Q: How does a small protein grip a site where nonpolar side chains and strand backbone lie among charged residues? It has to displace water without leaving polar groups unpaired. The target is UPF0102 protein Rhola_00005160, from Actinomycetota, and the binder is a 94-residue minibinder.

Target: MAQNQIVGKYGEDLAEQYLRDRGYQIVDRNWRCASGEIDLVASHHGRYIFVEVKTRNGSGFGHPFEAITAQKVARMRRLVSQWCLANQKSGVDVRLDAIAVLISGGRVAVEHLKQVF

Starting binder: QDFLFSMDENTVFIPIYRNSKPFKVAREIMRELIEEFEAKGEDLKDKKIYKKLEKEAEKEAKKRGKNFSKQEKEDLAFAVEAYLVFLGFYLASQ

Predicted starting complex, target first:
């Protein structure tokens, strides 16, 4: 497994644990369809939460910004619609979130941004 | 809701915790710098402006952590890095 894939998988594990610690139930992980994938799907307080996980290894100085464009929002909403169809969840309350995970020097920080799509 | 409130409510640090001296110093550095840049009308979404903020935050961490233990200096450096990365993530989501 490539180094970036290992770091990303660990970041998704941390994001999942973050949500579970806060009373979210994890419904799906790495769900795929022909047009893409959803990193995490959770339920919380009667709604379904669709989460994109972005993991950073602090040893590399990357630009923190990739703007969430209208195109990215539309793509994510199409993926959510496809998940809902596949799982017979028509008409459910949904929220589209992101989680950032920073891993650096044996330390971890996790930030959850709600309703960013 | 502003970035610092979002960080206070929706972030976890491991092994650093919110009441630690390095975390409190990091948060204060970020609060002061964000307020200064906003007061000057500078747009933090601009990459050059954000890079300037990044450099100033690292400089302040070095200065205010001068007499910290080795562990505290490392914790402070990580906390500042986390605040910077998460600010960037927050701004990208706006």
């Amino acid at each position: 497994m490539a180094q970036n894939q290992i770091v990303g998988k660990y970041g998704e594990d941390l994001a999942e644990q973050y949500l579970r610690d806060r009373g979210y139930q994890i419904v799906d992980r790495n769900w795929r369809c022909a047009s893409g994938e959803i990193d995490l799907v959770a339920s919380h307080h009667g709604r379904y939460i669709f989460v994109e996980v972005k993991t950073r290894n602090g040893s590399g100085f990357g630009h923190p910004f990739e703007a969430i464009t209208a195109q990215k929002v539309a793509r994510m909403r199409r993926l959510v619609s496809q998940w809902c169809l596949a799982n017979q969840k028509s008409g459910v309350d949904v929220r589209l979130d992101a989680i950032a995970v920073l891993i650096s020097g044996g330390r971890v920080a996790v930030e959850h941004l709600k309703q960013v799509f | 809701q502003d970035f610092l409130f979002s960080m206070d409510e929706n972030t976890v640090f491991i092994p650093i915790y919110r009441n630690s001296k390095p975390f409190k110093v990091a948060r204060e550095i970020m609060r002061e710098l964000i307020e200064e840049f906003e007061a000057k009308g500078e747009d933090l979404k601009d990459k050059k402006i954000y890079k300037k903020l990044e450099k100033e935050a690292e400089k302040e961490a070095k200065k205010r952590g001068k007499n910290f233990s080795k562990q505290e200096k490392e914790d402070l450096a990580f906390a500042v890095e986390a605040y910077l990365v998460f600010l960037g993530f927050y701004l990208a989501s706006q």

A: The structures and binding effects here are all computed, so they are plausible estimates rather than measurements. Each trial modifies the baseline, the best design so far.

Q: Trial 1 makes K45I and F78I. Binder Lys45, in a loop, has no steady target contact; Phe78, on helix 4, rests against target Leu102, Ser104 and Arg107 through Ala109. Good idea or bad for binding?

A: Bad; predicted binding drops sharply, and no reliable pose emerges. Isoleucine may cover too little of that patch, though either substitution could contribute.

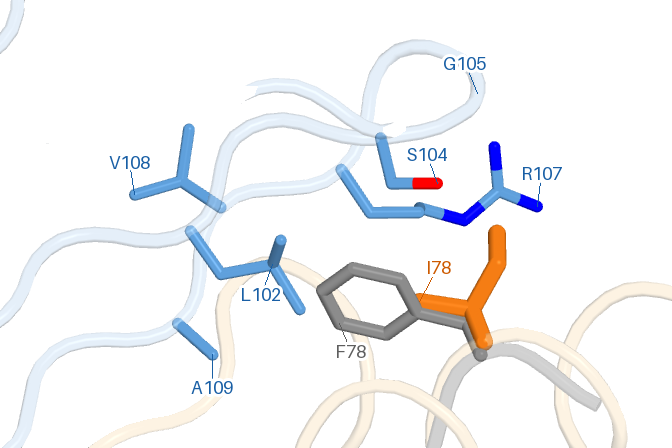
F78I by target Leu102, Ser104, Arg107 and Ala109, with the old side chain gray, the new orange and target residues blue. Each close-up shows one of several predicted models, with close polar atoms joined by dashes; a bond that most other predictions lack is treated as absent in the text.

Q: What would you expect from F78M with A92K? Binder Phe78 covers that same patch, while Ala92 touches target Phe65 and shares a backbone hydrogen bond with Ile68.

A: Expect much weaker binding, with no dependable pose. Both Phe78 replacements remove a flat ring, which may matter, but lysine also brings charge near nonpolar residues.

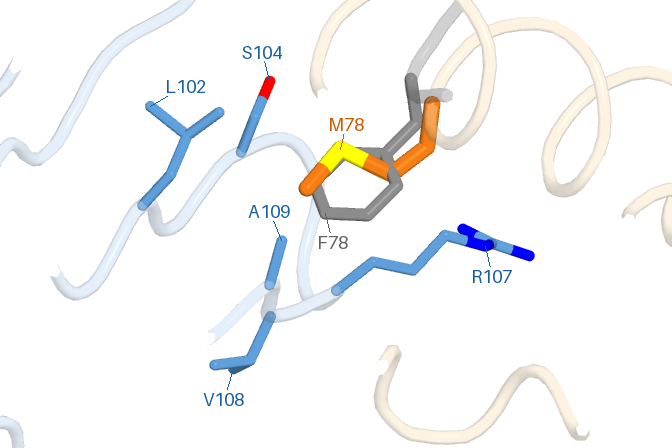
F78M by target Leu102, Ser104, Arg107, Val108 and Ala109.

Q: Binder loop residue Asn10 makes backbone hydrogen bonds to target Tyr18 and His112, and binder Glu74 forms a salt bridge with target Arg107. How do N10D and E74D change predicted affinity?

A: They probably leave it unchanged, so the baseline stays. Asp10 keeps those bonds and adds a salt bridge to target Lys114, while the shorter Asp74 only grazes Arg107. Gain and loss may cancel.

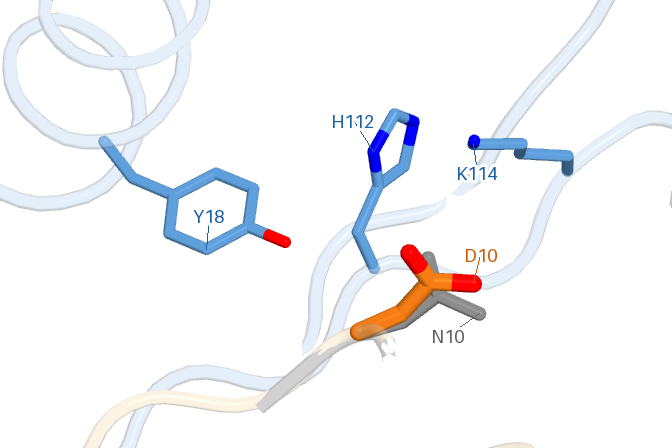
N10D by target Tyr18, His112 and Lys114.

Q: Is F86A with L91Y an upgrade? On binder helix 4, Leu91 has no steady contact, and Phe86 covers target Ala100, Leu102 and Ala109 through Glu111.

A: No, a large predicted downgrade, without a trustworthy pose. Alanine plausibly leaves a gap over the target's strands, although the bulkier Tyr91 may share the blame.

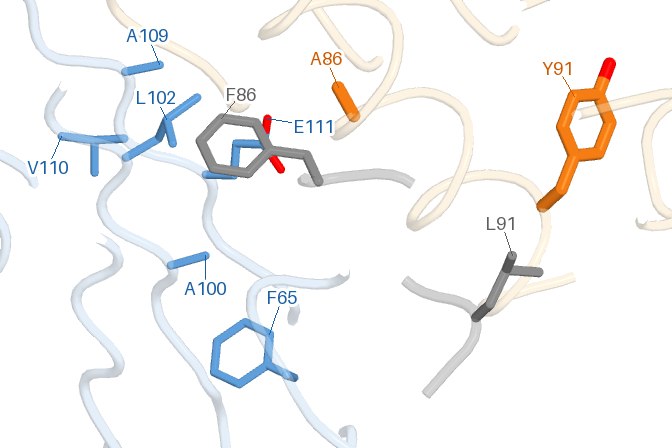
F86A and L91Y with target Phe65, Ala100, Leu102 and Glu111.

Q: Binder Asp75 pairs with target Arg107, and binder Phe89 lies against target Lys54, Ala98 through Ala100, and Leu113. With D75E and F89Y, is predicted binding weaker or stronger?

A: It is predicted to be much weaker, and the binder's placement becomes uncertain. Tyrosine's hydroxyl may be costly to bury, or the longer glutamate may disturb the salt bridge.

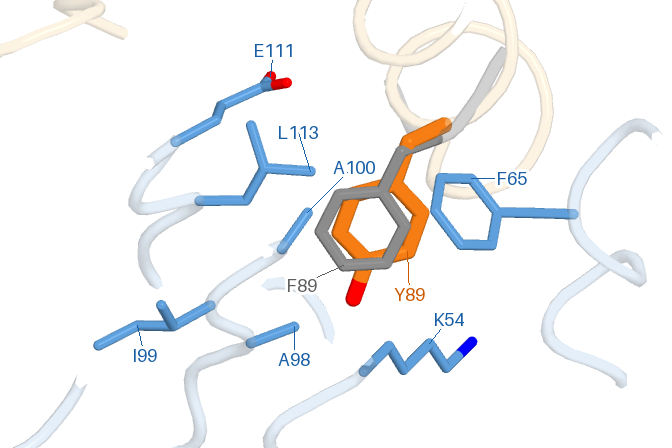
F89Y by target Lys54, Ala98, Ala100 and Leu113.

Q: Binder strand residue Phe13 touches target Ala109, and binder Ala82 just brushes target Leu102 and Ala109. Is F13I with A82L expected to gain or lose affinity?

A: Expected to lose a great deal, and no convincing pose remains. Leucine may crowd a space suited to alanine, and removing the Phe13 ring may add to the cost.

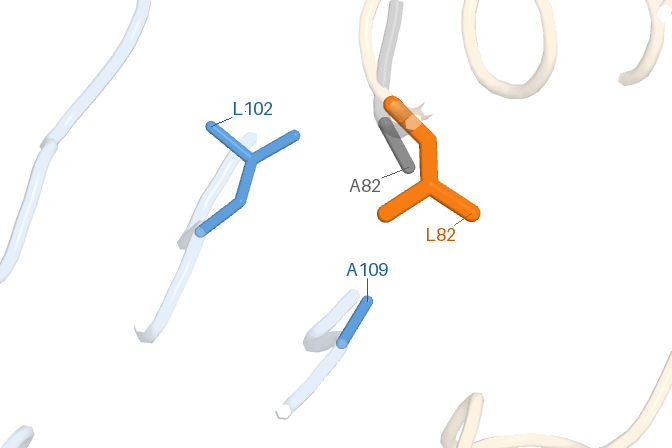
A82L by target Leu102 and Ala109.

Q: F68L and L91A alter a binder loop and helix 4, at positions without steady target contact. Good idea or bad?

A: Good; predicted affinity rises, and this becomes the baseline. Neither new residue engages the target steadily. Binder Thr11 now meets target Val110 and Glu111, while hydrogen bonds to target Ser104 and Ile68 disappear. These contacts don't clearly explain the gain.

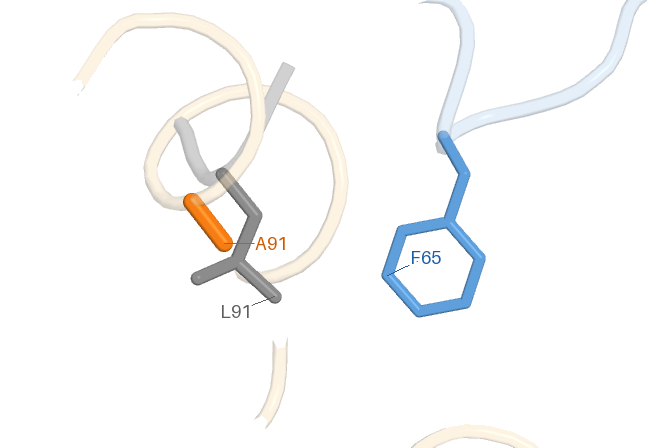
L91A with target Phe65.

Q: Binder Phe89 now touches target Ala98, Ala100 and Leu113, and binder Ala92 touches target Phe65. What should we expect from F89H with A92F?

A: Expect far weaker binding. His89 trades those contacts for target Phe65 and a hydrogen bond to Glu111, while Phe92 meets target Ala67. The polar bond probably fails to repay the lost nonpolar packing, though added bulk at 92 could also hurt.

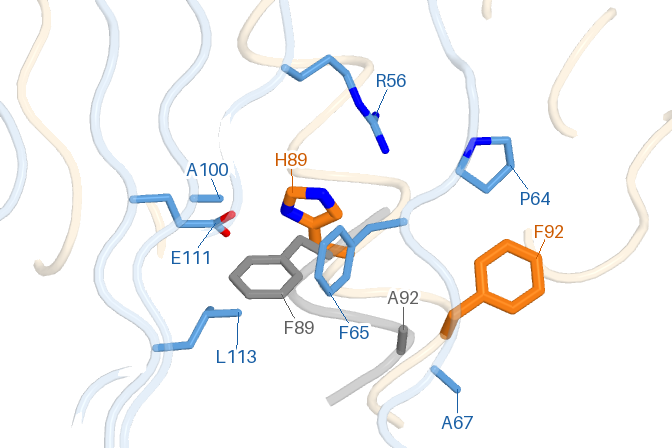
F89H and A92F with target Phe65, Ala67, Glu111 and Leu113.

Q: How do N10V and D75Q change computed affinity? The binder's asparagine bonds to target Tyr18 and His112, and its aspartate pairs with target Arg107.

A: They probably lower it greatly, and the pose is unresolved. Neutral glutamine cannot form the salt bridge, and branched valine may distort the loop.

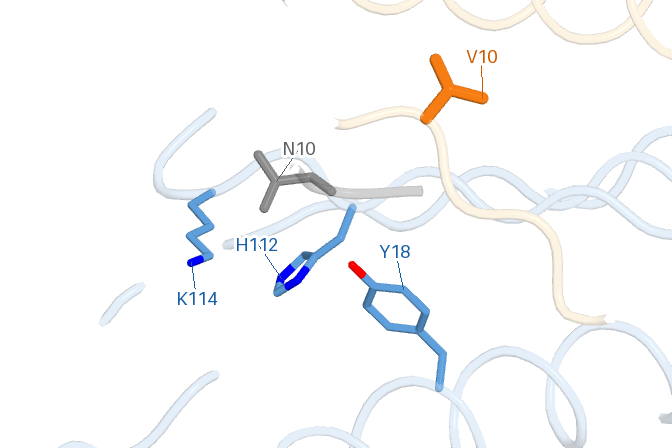
N10V, laid onto the earlier design's pose, by target Tyr18, His112 and Lys114.

Q: Is V12W with I29V an upgrade? Binder strand residue Val12 touches target Tyr18 and Val110, pairing backbones with the latter. Ile29, on binder helix 2, has no steady contact.

A: Yes, a predicted upgrade, and both substitutions enter the baseline. Trp12 keeps those interactions and reaches target Gln17. Elsewhere, binder Phe89 adds target Lys54 and Ile68. The broad indole plausibly helps by covering more of the target's helix, but its effect isn't isolated.

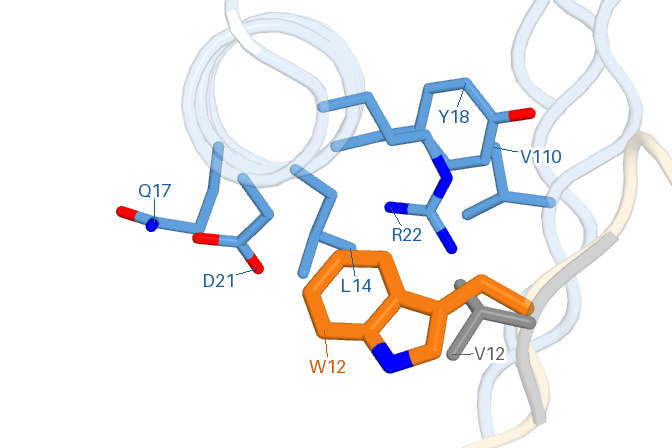
V12W by target Leu14, Gln17, Tyr18 and Val110.

Q: Binder Val85 contacts target Phe65, and binder Ser93 skims target Ile68, Leu113 and Val116. Would V85A with S93P make predicted binding weaker or stronger?

A: The prediction is much weaker binding. Ala85 adds target Gly60 and a backbone hydrogen bond with Phe65, but Pro93 makes no lasting contact. Proline lacks a backbone NH and may disrupt the end of helix 4, outweighing the new contacts.

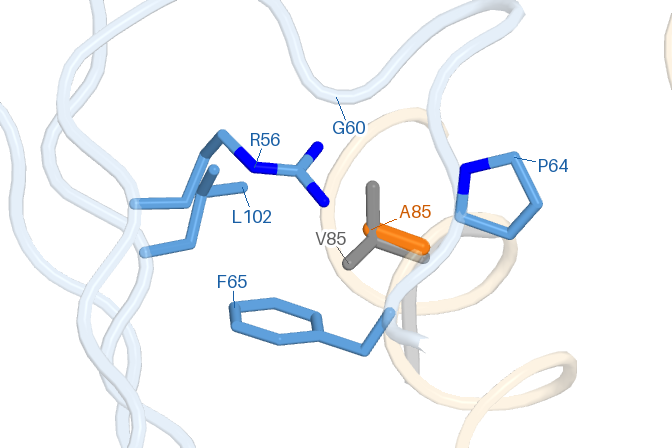
V85A by target Gly60, Pro64, Phe65 and Leu102.

Q: Assess N10T with F89Y: gain or loss? Binder Asn10 bonds to target Tyr18 and His112; binder Phe89 sits among target Lys54, Phe65, Ile68, Ala98, Ala100 and Leu113.

A: A large loss of predicted affinity. Thr10 exchanges its backbone bonds for a hydrogen bond to target Glu111, and binder Trp12 loses target Gln17. Tyr89 keeps all its neighbors except Lys54. The rearranged loop may be responsible, though both trials containing F89Y fare badly.

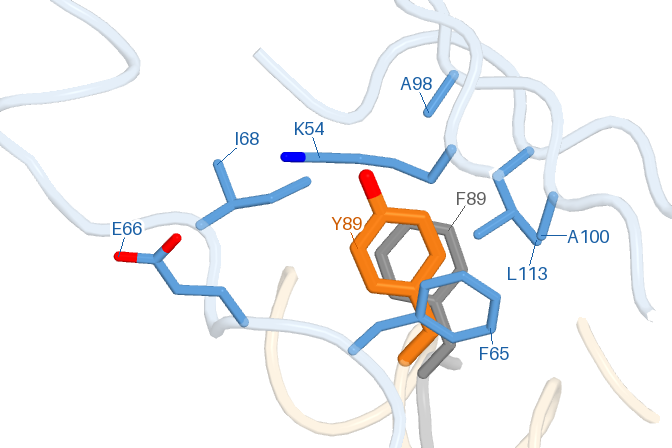
F89Y by target Lys54, Phe65, Ile68 and Leu113.

Q: Binder Trp12 spans target Gln17, Tyr18 and Val110, and Glu54, on binder helix 3, touches target Phe61. W12N with E54M: good idea or bad?

A: Bad; modelled binding falls steeply. Met54 still meets Phe61, but Asn12 has no steady partner, the pose shifts, and binder Asn10 loses target His112. A nonpolar side chain at 12 probably helps hold the strand in place.

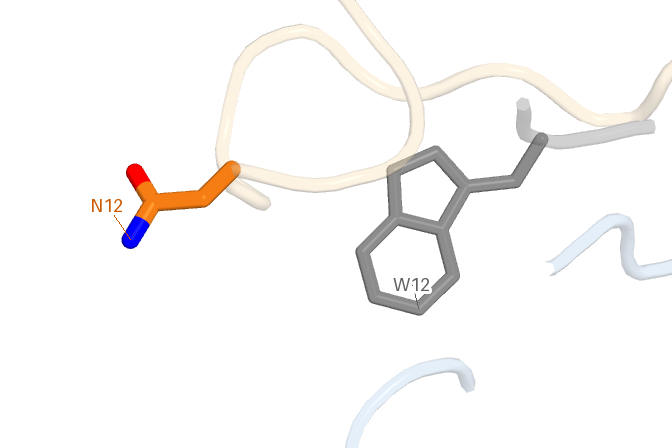
W12N, with the old binder laid onto the new pose and no target residue close enough to draw.

Q: What would you expect from K45S with A79V? Neither the binder's loop lysine nor its helix 4 alanine steadily touches the target.

A: Expect stronger binding; this becomes the baseline. Both positions stay out of steady contact, while binder Ile16 gains target Arg107. Valine might adjust packing within the binder, but the contacts leave the cause open.

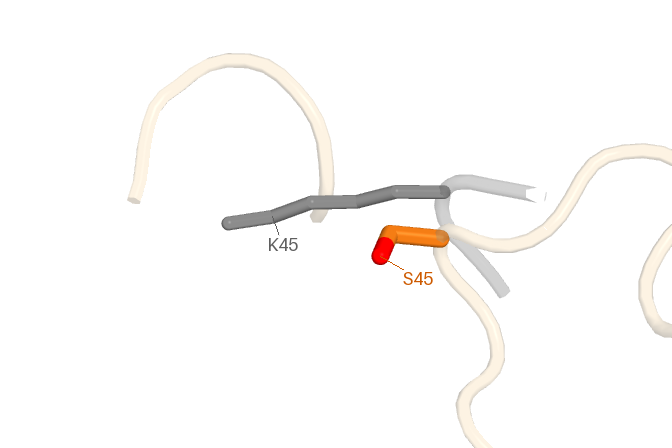
K45S, with no target residue close enough to draw.

Q: How do F5Y and I49V change predicted affinity? Phe5 and Ile49, on binder helices 1 and 3, also lack steady target contacts.

A: They probably leave it about the same, and the baseline stands. Neither gains a contact, so these conservative substitutions seem simply to be tolerated.

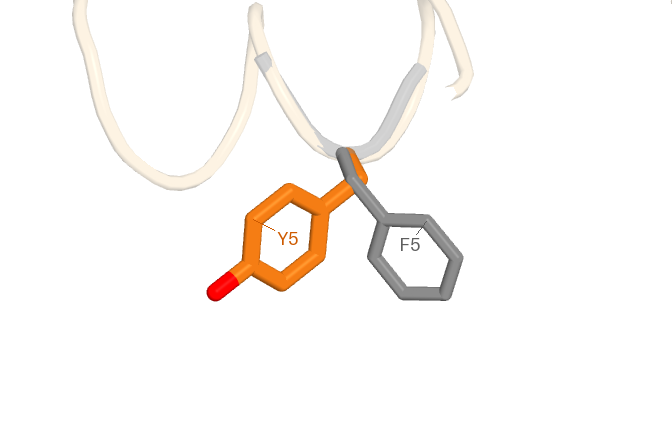
F5Y, with no target residue near enough to show.

Q: Is Y50F with F89L an upgrade? Binder Tyr50 has no steady contact in this baseline, and Phe89 still sits among target Lys54, Phe65, Ile68, Ala98, Ala100 and Leu113.

A: No, a predicted downgrade. Phe50 gains no contact, Leu89 retains only Phe65 and Leu113, and binder Phe86 loses target Phe65 and Leu102. Leucine is nonpolar but probably fills this space less well than the ring.

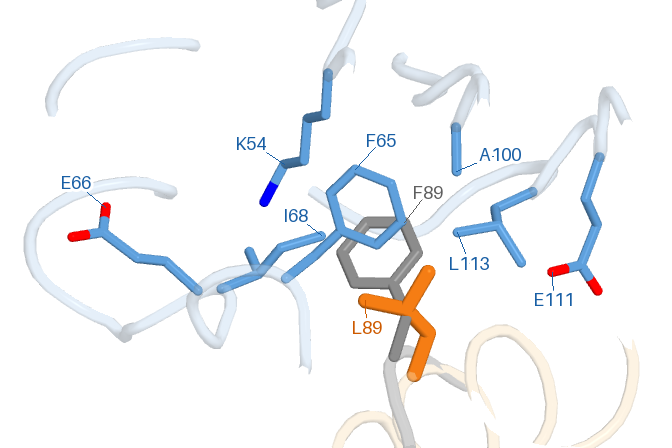
F89L by target Lys54, Phe65, Ile68, Ala100 and Leu113.

Q: Which design comes out best overall?

A: The one carrying V12W, I29V, K45S, F68L, A79V and L91A, which is predicted to bind far better than the start, with a confidently modelled interface.

Final binder: QDFLFSMDENTWFIPIYRNSKPFKVAREVMRELIEEFEAKGEDLSDKKIYKKLEKEAEKEAKKRGKNLSKQEKEDLAFVVEAYLVFLGFYAASQ

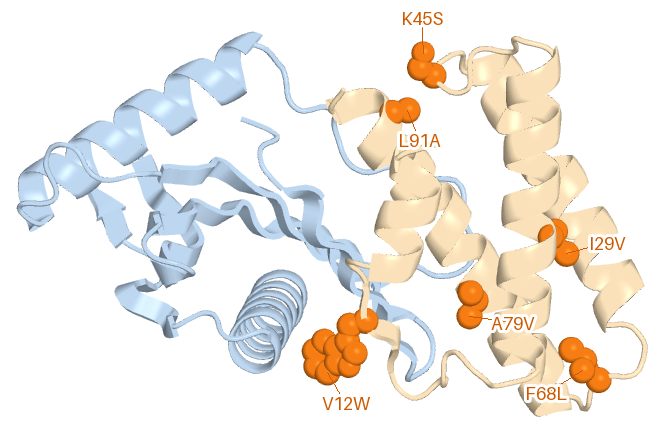
The final complex, with the target pale blue, the binder pale orange and side chains that differ from the start as orange spheres.

Q: So what does this target want from a binder?

A: The predictions favor backbone pairing from binder positions 10, 12 and 14 to target His112, Val110 and Val108, with asparagine or aspartate at 10 and a broad nonpolar side chain such as tryptophan at 12. On binder helix 4, they favor phenylalanines at 78, 86 and 89 over the target's strands, a small residue at 82, and acidic residues at 74 and 75 beside target Arg107. Positions outside the interface can matter too.

They disfavor shrinking those phenylalanines, adding polarity at 89, or placing a small polar residue at 12, valine or threonine at 10, bulk at 82 or 92, or proline at 93. Because the substitutions come in pairs, each single-position preference remains an inference.